Designing an Antibody Fv Against a Roseovarius Lrp/AsnC Protein

The target is an Lrp/AsnC ligand binding domain-containing protein from Roseovarius, or possibly one domain of it: MRCVFVNIRCRPGTTYTVAEKIALRELHSELYSTSGPFDLLLKLYIPEDEDVGKFINDGLLGIDGIERTETTLTFKAF

The starting Fv, with heavy and light chains each numbered sequentially, is: VH: EVQLQQSGTVLARPGASVKMSCEASGYEFTSAYNHWLKKRPGQGLEWIGTILDKFGVTSYNQRFKGKAKLTAVTSTSTAYMELSSLTNEDSAVYYCTRRSMTSHPVEMGTYWGQGTTLTVSS VL: DIQMTQTTSSLSASLGDRVTISCRASQDLGFMVTWYQQKPDGTVKLLIYYSSALNSGVPSRFSGSGSGTDYSLTISNLEQEDVANYFCQQFLADKWTFGGGTKLEIK

This is the structural model for those sequences.
């Protein structure tokens, strides 16, 4: 499994509804609300031979209120 | 090893309510998704709803809103489902399942209870 | 509601055969499909998650594929222990739905 982080910007007023829908997808190991330019931070483990972009797009498909995402790939855990 | 033990068979009259339980053993009830399913003879499984104890949230299939109420007690690792205003359409086997997301690829954490049979008759 | 359709309700094959069980969704599910095995005694085992990822302890003769609306479970080198009901499940939206199942028998 590969670890990635997804920052999520939500439409004003939708952050907790978006978080609830993500939680119900059972995709993440961790989900946080954050300060700054994004509203949510999502930690995922992705199968090694899966397309990261496709996995994230499919995992968030149909969730109303997501305006944009920014994915941080990881290479090595210390 | 995780085991889910569901409460026993229920015989009920129309209009009554029933509360059934699903107790997990060998596993702490922490960041798990507890799902409830309905199985009628000759039909596929039907999802009733989910409770996420860690986030304090429930989600219901629209067909079961007002019919089913999901709760959980973390200290006893037990999830509950209450069905109200029973009709013979509620006669079914009801399963609880758990799914957890782990850092490892191996498990969607699927554990199934043995089922609780509910019979609603006059 | 998202519907999951398994048009083949029963399937008969010989030991050592390769079989494919199909599941069609009423909308795009991406990778959000799970396959289960239910043995005749009623016990349920998760075989495949994320449409193609093999669960721990599941023999490598099981594989899953598909995306969008068409998904399949393939069983290679059939063994007697593979006699079971196989059903798909989606978990994309707020609602879970299950296929009606495909019962596999060895002739």
């Amino acid at each position: 499994m590969r670890c990635v982080f997804v920052n999520i910007r939500c439409r004003p007023g939708t952050t907790y509804t978006v978080a609830e829908k993500i939680a119900l997808r059972e995709l993440h190991s961790e989900l946080y609300s954050t300060s700054g330019p994004f509203d949510l931070l999502l930690k995922l483990y992705i199968p090694e031979d899966e397309d990261v972009g496709k996995f994230i797009n499919d995992g968030l498909l149909g969730i109303d209120g997501i305006e944009r995402t920014e994915t941080t790939l990881t290479f090595k855990a210390f | 090893e995780v085991q889910l033990q569901q409460s026993g068979t229920v015989l009920a009259r129309p209009g009554a309510s029933v509360k059934m339980s699903c107790e997990a053993s060998g596993y702490e009830f922490t960041s798990a998704y507890n799902h409830w399913l309905k199985k009628r003879p000759g039909q596929g499984l039907e999802w009733i709803g989910t409770i996420l104890d860690k986030f304090g949230v429930t989600s219901y299939n629209q067909r079961f809103k007002g019919k089913a109420k999901l709760t959980a007690v973390t200290s006893t690792s037990t999830a509950y489902m209450e069905l109200s205003s029973l009709t013979n359409e509620d006669s079914a086997v009801y399963y609880c399942t758990r799914r957890s997301m782990t850092s490892h690829p191996v498990e969607m954490g699927t554990y199934w209870g043995q089922g609780t049979t509910l019979t609603v008759s006059s | 509601d998202i519907q999951m359709t398994q048009t083949t309700s029963s399937l008969s094959a010989s030991l050592g055969d390769r079989v494919t069980i199909s599941c069609r969704a009423s909308q795009d599910l991406g990778f959000m499909v799970t396959w289960y095995q239910q043995k005749p005694d009623g016990t349920v085992k998760l075989l495949i998650y994320y449409s193609s990822a093999l669960n721990s302890g599941v023999p490598s003769r099981f594989s899953g594929s598909g995306s969008g609306t068409d998904y399949s479970l393939t069983i290679s080198n059939l063994e007697q222990e593979d006699v079971a009901n196989y059903f798909c499940q989606q978990f994309l939206a707020d609602k879970w739905t299950f296929g009606g199942g495909t019962k596999l028998e060895i002739k």

However plausible they seem, all the structures and binding effects here are computed predictions, not measurements.

Problem 1. Can you tell me whether heavy Arg99→Ser/light Gly30→Asn damages the interface?

Solution. Yes, binding likely suffers, so the starting design remains the parent sequence. Heavy Arg99, in CDR-H3, forms a salt bridge with target Glu26, while light Gly30, in CDR-L1, only grazes target Asp58. The variant cannot be placed reliably on the target. Losing arginine's charge and reach is the natural suspect.

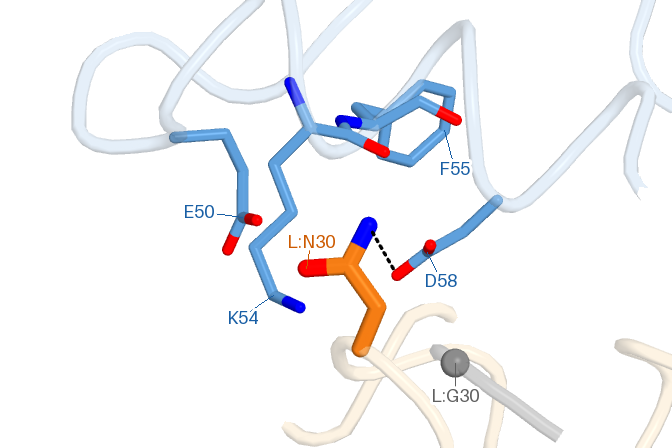
Light Gly30→Asn is shown with target Glu50, Lys54, Phe55 and Asp58, the old residue in grey, the new in orange and the target's in blue. Each close-up shows one of several predicted models, with close polar atoms joined by dashes; the text counts only contacts that most of the models share.

Problem 2. Is heavy Phe55→Leu/light Ala93→Pro likely to make the binder stickier?

Solution. No, binding is likely about unchanged, and the parent sequence stays. Heavy Leu55, in CDR-H2, merely brushes target Ala23. In CDR-L3, light Pro93 rests against target Lys21 and Arg25, but neighbouring light Leu92 loses its backbone hydrogen bond to that arginine. Gain and loss may cancel.

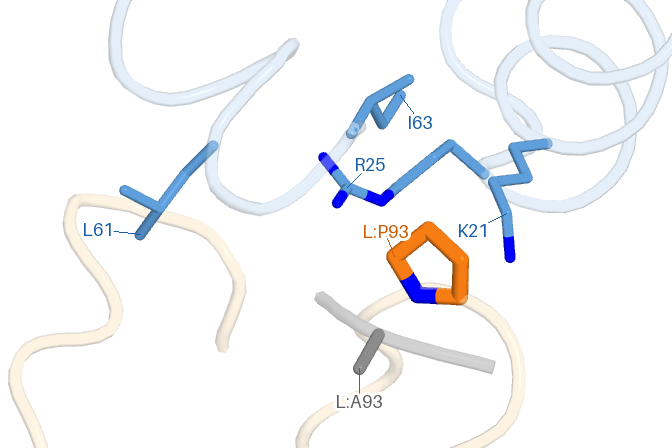
Light Ala93→Pro is shown with target Lys21, Arg25, Leu61 and Ile63.

Problem 3. Does light Tyr50→Arg/light Asp94→Tyr compromise binding relative to the parent sequence?

Solution. Yes, it is predicted to, and both changes are dropped. Light Tyr50, in CDR-L2, covers target Leu27, Pro47 and Phe55, and light Asp94 pairs with target Lys21. No trustworthy complex emerges, but putting charge on a hydrophobic patch and removing a salt bridge could each hurt.

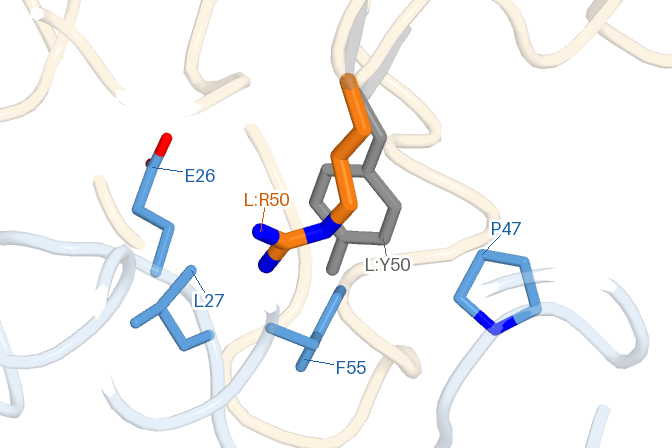
Light Tyr50→Arg is shown in an overlay with target Glu26, Leu27, Pro47 and Phe55.

Problem 4. If heavy Phe55→Leu/heavy Ser59→Asp/light Tyr50→Leu were built, would it beat the parent sequence?

Solution. Probably not; it would fall short, so we set it aside. Its placement is uncertain. Leucine lacks the broad ring of light Tyr50, and aspartate brings charge where heavy Ser59 meets hydrophobic target Leu24. Either seems a likelier cause than heavy Leu55, which was tolerated in round 2.

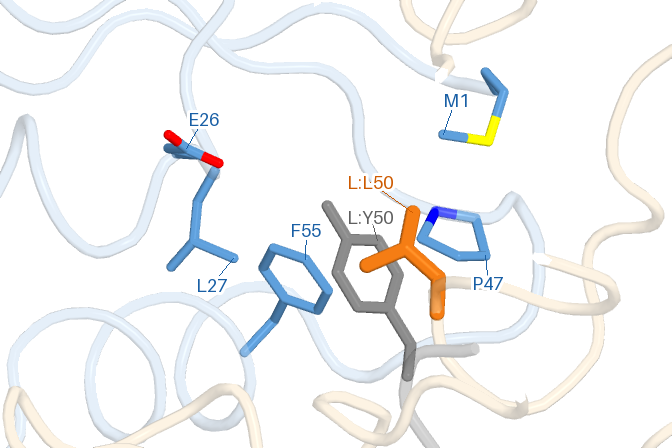
Light Tyr50→Leu is shown with target Met1, Glu26, Leu27, Pro47 and Phe55.

Problem 5. Is heavy Arg99→Ser/light Leu92→Tyr favourable or unfavourable for binding?

Solution. Unfavourable, by prediction, and the parent sequence stands. Serine cannot keep the salt bridge to target Glu26, and tyrosine adds bulk where light Leu92 lies against target Arg25 and Leu61. Without a dependable structure, the resemblance to round 1 is our best clue.

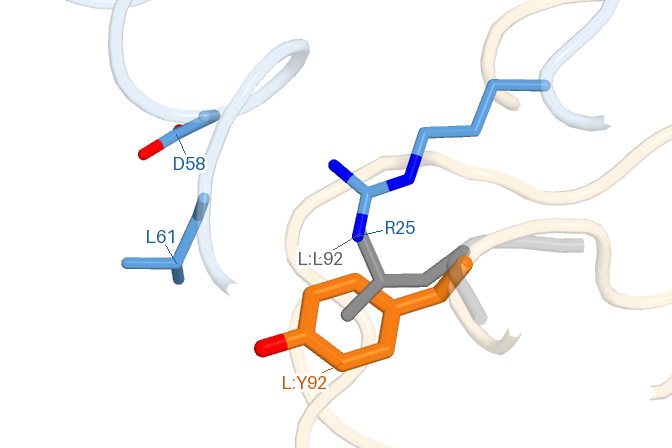
Light Leu92→Tyr is shown with target Arg25, Asp58 and Leu61.

Problem 6. Would you label heavy Leu52→Asp/heavy Pro105→Leu a gain, a loss or neutral?

Solution. Roughly neutral, as modelled, and neither change is kept. Heavy position 52 gives up a faint touch on target Ala23, and heavy position 105 leaves target Met1. Elsewhere, heavy Tyr33 loses a hydrogen bond to the target backbone while light Trp96 gains one, perhaps an even trade.

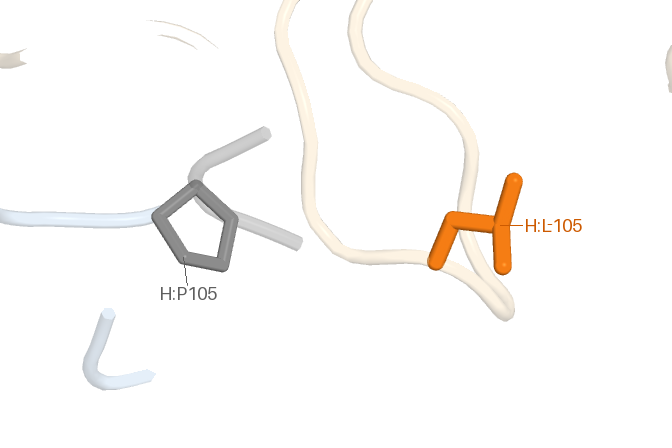
Heavy Pro105→Leu is shown in an overlay, with no target residue near enough to draw.

Problem 7. Can you tell me whether heavy Arg99→His/light Gly30→His damages the interface?

Solution. Yes, binding likely suffers, and we keep the parent sequence. No clear binding arrangement is found. Histidine is shorter than arginine and mostly uncharged, so it probably partners target Glu26 poorly, though new bulk near target Asp58 may also matter.

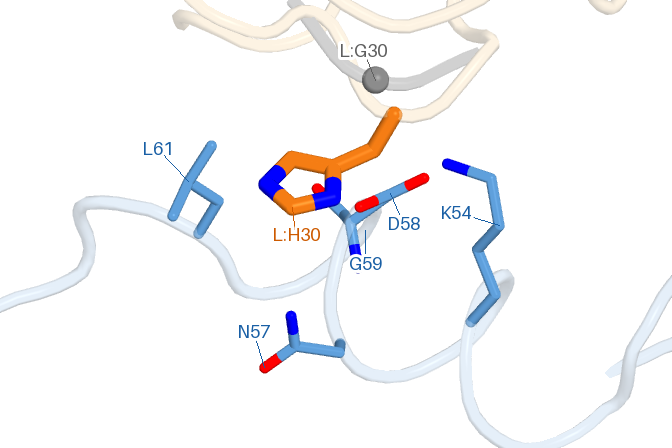
Light Gly30→His is shown in an overlay with target Lys54, Asn57, Asp58, Gly59 and Leu61.

Problem 8. Is heavy Ser31→Glu/heavy Met108→Arg likely to make the binder stickier?

Solution. Yes, likely stickier, and this becomes the parent sequence. Heavy Met108, in CDR-H3, has no lasting contact, whereas arginine, a long hydrogen-bond donor, reaches the backbone of target Glu26. Heavy Leu52 and Phe55 also settle against target Glu20 and Ala19, respectively. Heavy position 31 engages nothing steadily before or after, making arginine the likelier, though unproven, contributor.

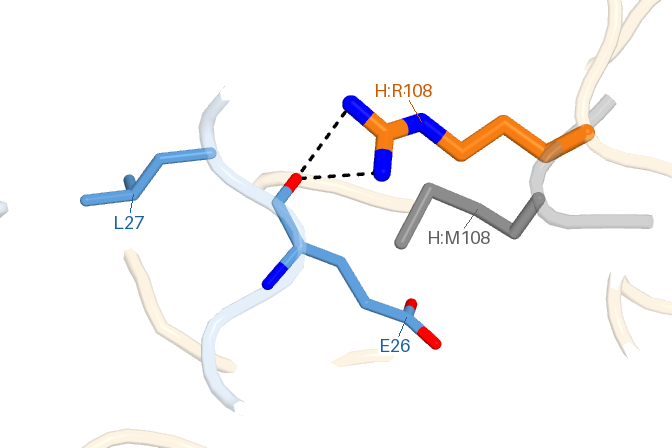
Heavy Met108→Arg is shown in an overlay with target Glu26 and Leu27.

Problem 9. Does heavy Leu52→Ile/heavy Arg108→Thr/light Tyr50→Trp compromise binding?

Solution. Yes, weaker binding is expected, so the variant is discarded. Heavy Ile52 loses leucine's packing against target Glu20 and Leu24, and heavy Thr108 seems too short to reach target Glu26. Light Trp50 covers target Leu27 and Phe55, but lacks tyrosine's contacts with target Met1 and Pro47 and its hydrogen bond to the Leu27 backbone. Any of these losses could matter.

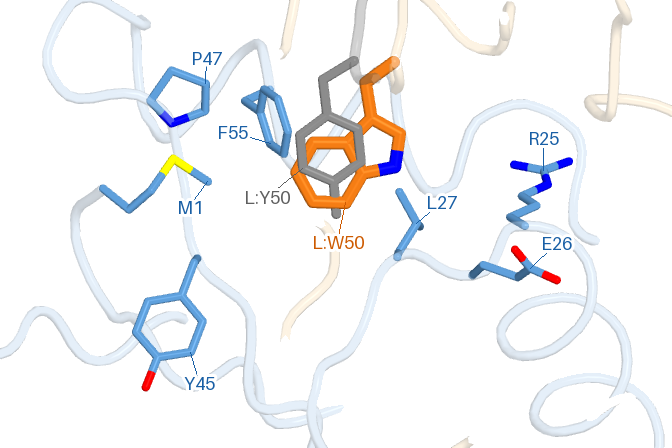
Light Tyr50→Trp is shown with target Met1, Arg25, Glu26, Leu27, Tyr45, Pro47 and Phe55.

Problem 10. If heavy Ser59→Phe/light Phe31→Leu were built, would it beat the parent sequence?

Solution. Probably not; it would fall short, and it goes no further. Light Phe31 spreads across target Leu27, Phe55, Asp58 and Gly59, while leucine only skims Asp58, suggesting that this surface suits a flat ring. Heavy Phe59 reaches target Glu20, but heavy Leu52 loses its packing there, possibly crowded out.

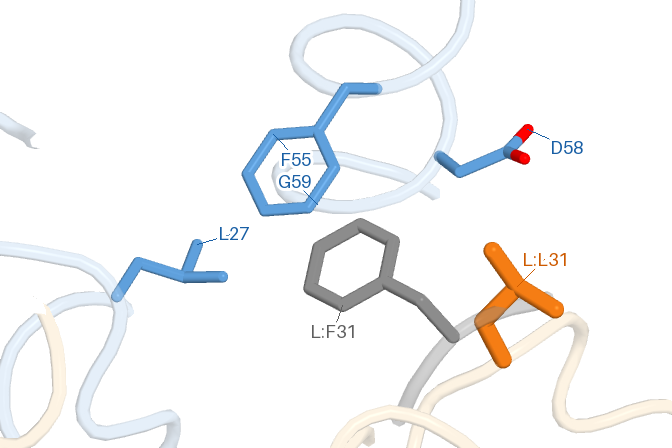
Light Phe31→Leu is shown with target Leu27, Phe55, Asp58 and Gly59.

Problem 11. Is heavy Pro105→Thr/light Ser51→Lys favourable or unfavourable for binding?

Solution. Favourable, by prediction, and both changes join the parent sequence. The contacts do not explain why. Heavy position 105 trades packing against target Tyr45 for a slight touch on target Met1, and light Lys51, like the serine before it, finds no steady partner.

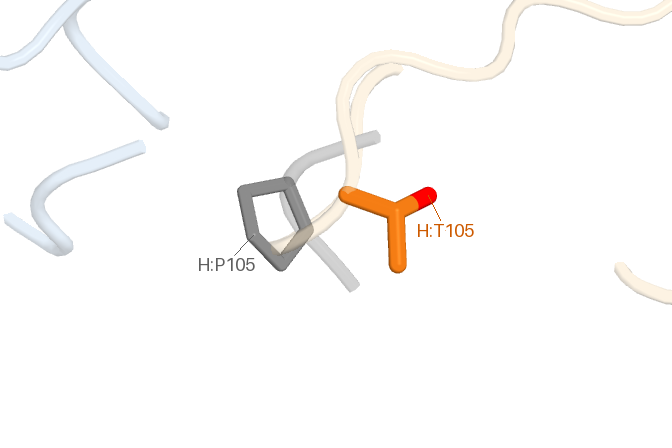
Heavy Pro105→Thr is shown in an overlay, with no target residue near enough to draw.

Problem 12. Would you label heavy His104→Glu/light Trp96→Arg a gain, a loss or neutral?

Solution. A predicted gain, and we carry it forward. Light Arg96, in CDR-L3, keeps tryptophan's hydrogen bond to the backbone of target Leu24 and turns simple packing against target Glu26 into a salt bridge. Heavy Glu104 stays against target Tyr45 and adds a backbone-to-backbone hydrogen bond with target Met1. Charge matching is an appealing explanation, but both changes may help.

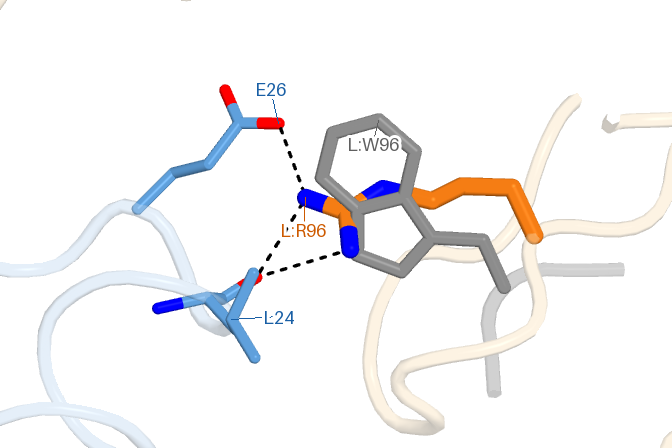
Light Trp96→Arg is shown with target Leu24 and Glu26.

Problem 13. Can you tell me whether heavy Arg99→Ser/heavy Met101→Ile damages the interface?

Solution. Yes, binding likely suffers badly, and the parent sequence stays. Heavy Ser99 offers target Glu26 a hydrogen bond in place of a salt bridge. Heavy Ile101 retains contact with target His28 and adds target Ser29, while heavy Glu104 loses its backbone bond. A neutral donor appears to be a poor substitute for the charge, even with light Arg96 present.

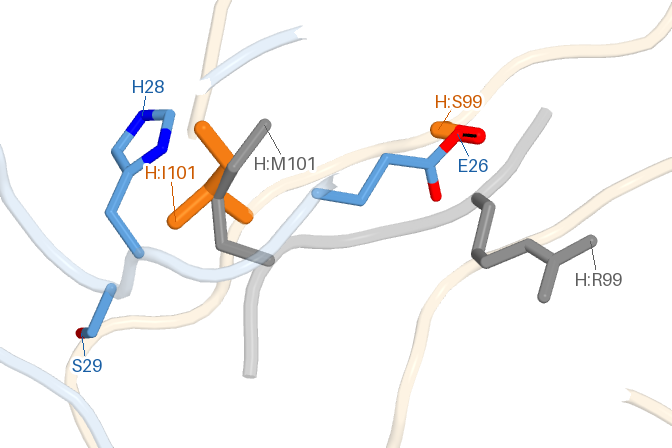
Heavy Arg99→Ser/heavy Met101→Ile is shown with target Glu26, His28 and Ser29.

Problem 14. Is heavy Val57→Leu/heavy Thr102→Ile likely to make the binder stickier?

Solution. No, binding is likely much the same, so neither is adopted. Heavy Leu57 meets target Glu20 and Leu24 just as valine does. Heavy Ile102 keeps its backbone hydrogen bond to target Ser29 and adds packing against target Met1, His28 and Ser29, but heavy Glu104 loses its bond to Met1, perhaps offsetting this.

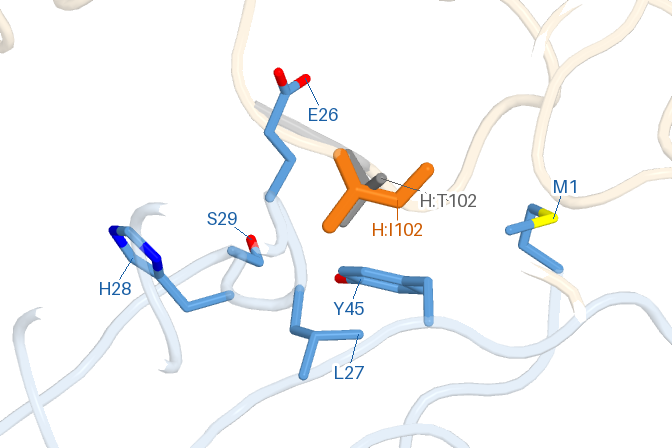
Heavy Thr102→Ile is shown with target Met1, Glu26, Leu27, His28, Ser29 and Tyr45.

Problem 15. Does heavy Ser103→Pro/light Gly30→Ser/light Leu92→Tyr compromise binding?

Solution. No, it is predicted to roughly match the parent sequence, which we retain. Heavy Pro103 lies against target His28, Ser29, Glu30 and Tyr45, where serine made little contact. Light Ser30 gains a hydrogen bond to target Asp58, and light position 92 stays marginal. However, the binder shifts and heavy Phe55 leaves target Ala19, His28 and Leu31, which may balance the gains.

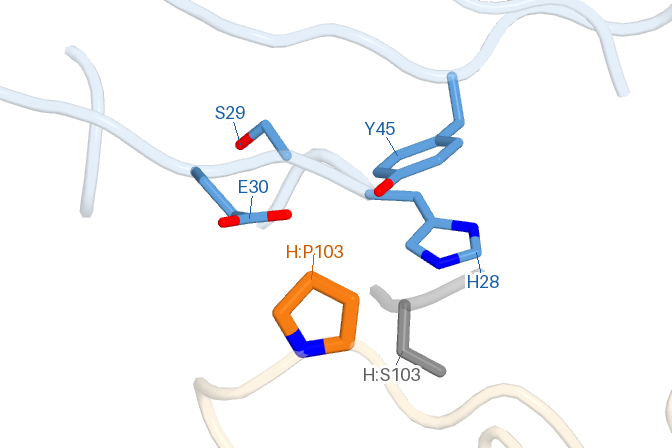
Heavy Ser103→Pro is shown in an overlay with target His28, Ser29, Glu30 and Tyr45.

Problem 16. If heavy Arg99→Ser/light Arg96→Trp were built, would it beat the parent sequence?

Solution. Probably not; it would fall far short, and it is dropped. Both positions lose their salt bridges to target Glu26. Serine still hydrogen-bonds to that glutamate and tryptophan lies against it, so the missing ingredient is probably positive charge.

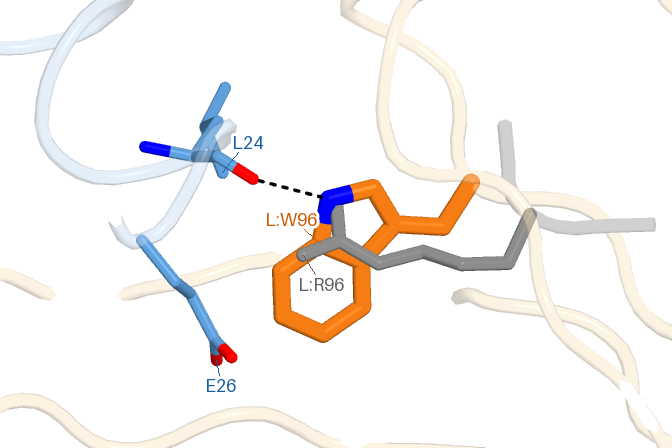
Light Arg96→Trp is shown with target Leu24 and Glu26.

Problem 17. Is heavy Val106→Gly/light Gly30→Ser/light Ala93→Leu favourable or unfavourable for binding?

Solution. Favourable, by prediction, and all three are kept. Light Ser30, with a hydroxyl that glycine lacks, hydrogen-bonds to target Asp58. Light Leu93 newly brushes target Leu24, Arg25 and Leu61. Heavy position 106 still only grazes target Met1, though glycine's flexibility may help heavy Arg108 regain its bond to the backbone of target Glu26. Light Ser30 also appeared in neutral round 15, so no single change earns the credit.

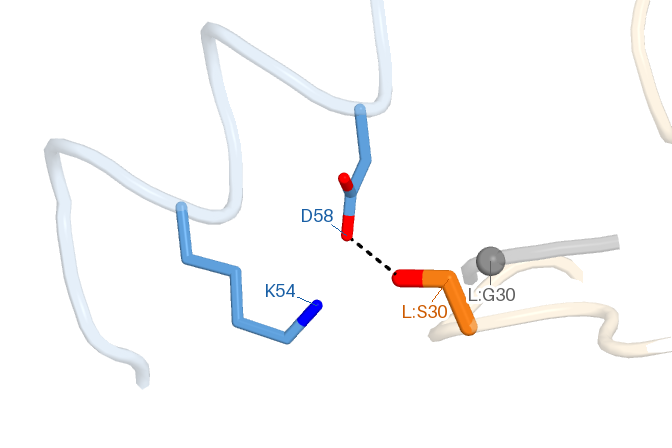
Light Gly30→Ser is shown with target Lys54 and Asp58.

The best design combines rounds 8, 11, 12 and 17, has a confidently modelled interface and is predicted to bind far better than the start: VH: EVQLQQSGTVLARPGASVKMSCEASGYEFTEAYNHWLKKRPGQGLEWIGTILDKFGVTSYNQRFKGKAKLTAVTSTSTAYMELSSLTNEDSAVYYCTRRSMTSETGERGTYWGQGTTLTVSS VL: DIQMTQTTSSLSASLGDRVTISCRASQDLSFMVTWYQQKPDGTVKLLIYYKSALNSGVPSRFSGSGSGTDYSLTISNLEQEDVANYFCQQFLLDKRTFGGGTKLEIK

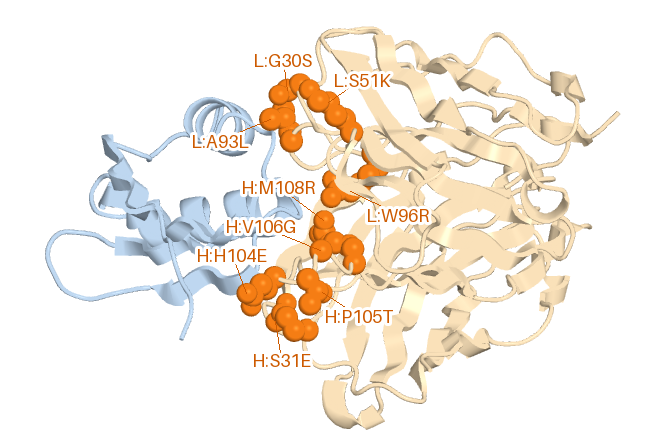
The whole final complex is shown with the target pale blue, the binder pale orange and the side chains that differ from the start as orange spheres.

What, then, does this target want? Above all, the predictions favour positive charge around target Glu26. In the final model, heavy Arg99, heavy Arg108 and light Arg96 form salt bridges with it, and heavy His35 adds a hydrogen bond. They also favour the aromatic rings of light Phe31 and Tyr50 over target Leu27 and Phe55. Hydrophobic heavy Phe55 and Val57, with small heavy Ser59, line the target helix from Ala19 to Leu24. Polar partners complete the site: light Ser30 for target Asp58, and light Lys51, which ends up in a salt bridge with target Glu50.

The predictions argue against replacing heavy Arg99 or light Tyr50, since every variant that does so fares worse. More tentatively, they discourage shrinking light Phe31 or heavy Arg108, and putting an acidic or bulky side chain at heavy position 59. Extra packing from CDR-H3 does not necessarily improve predicted binding. Because every round combines changes, each of these preferences remains an inference.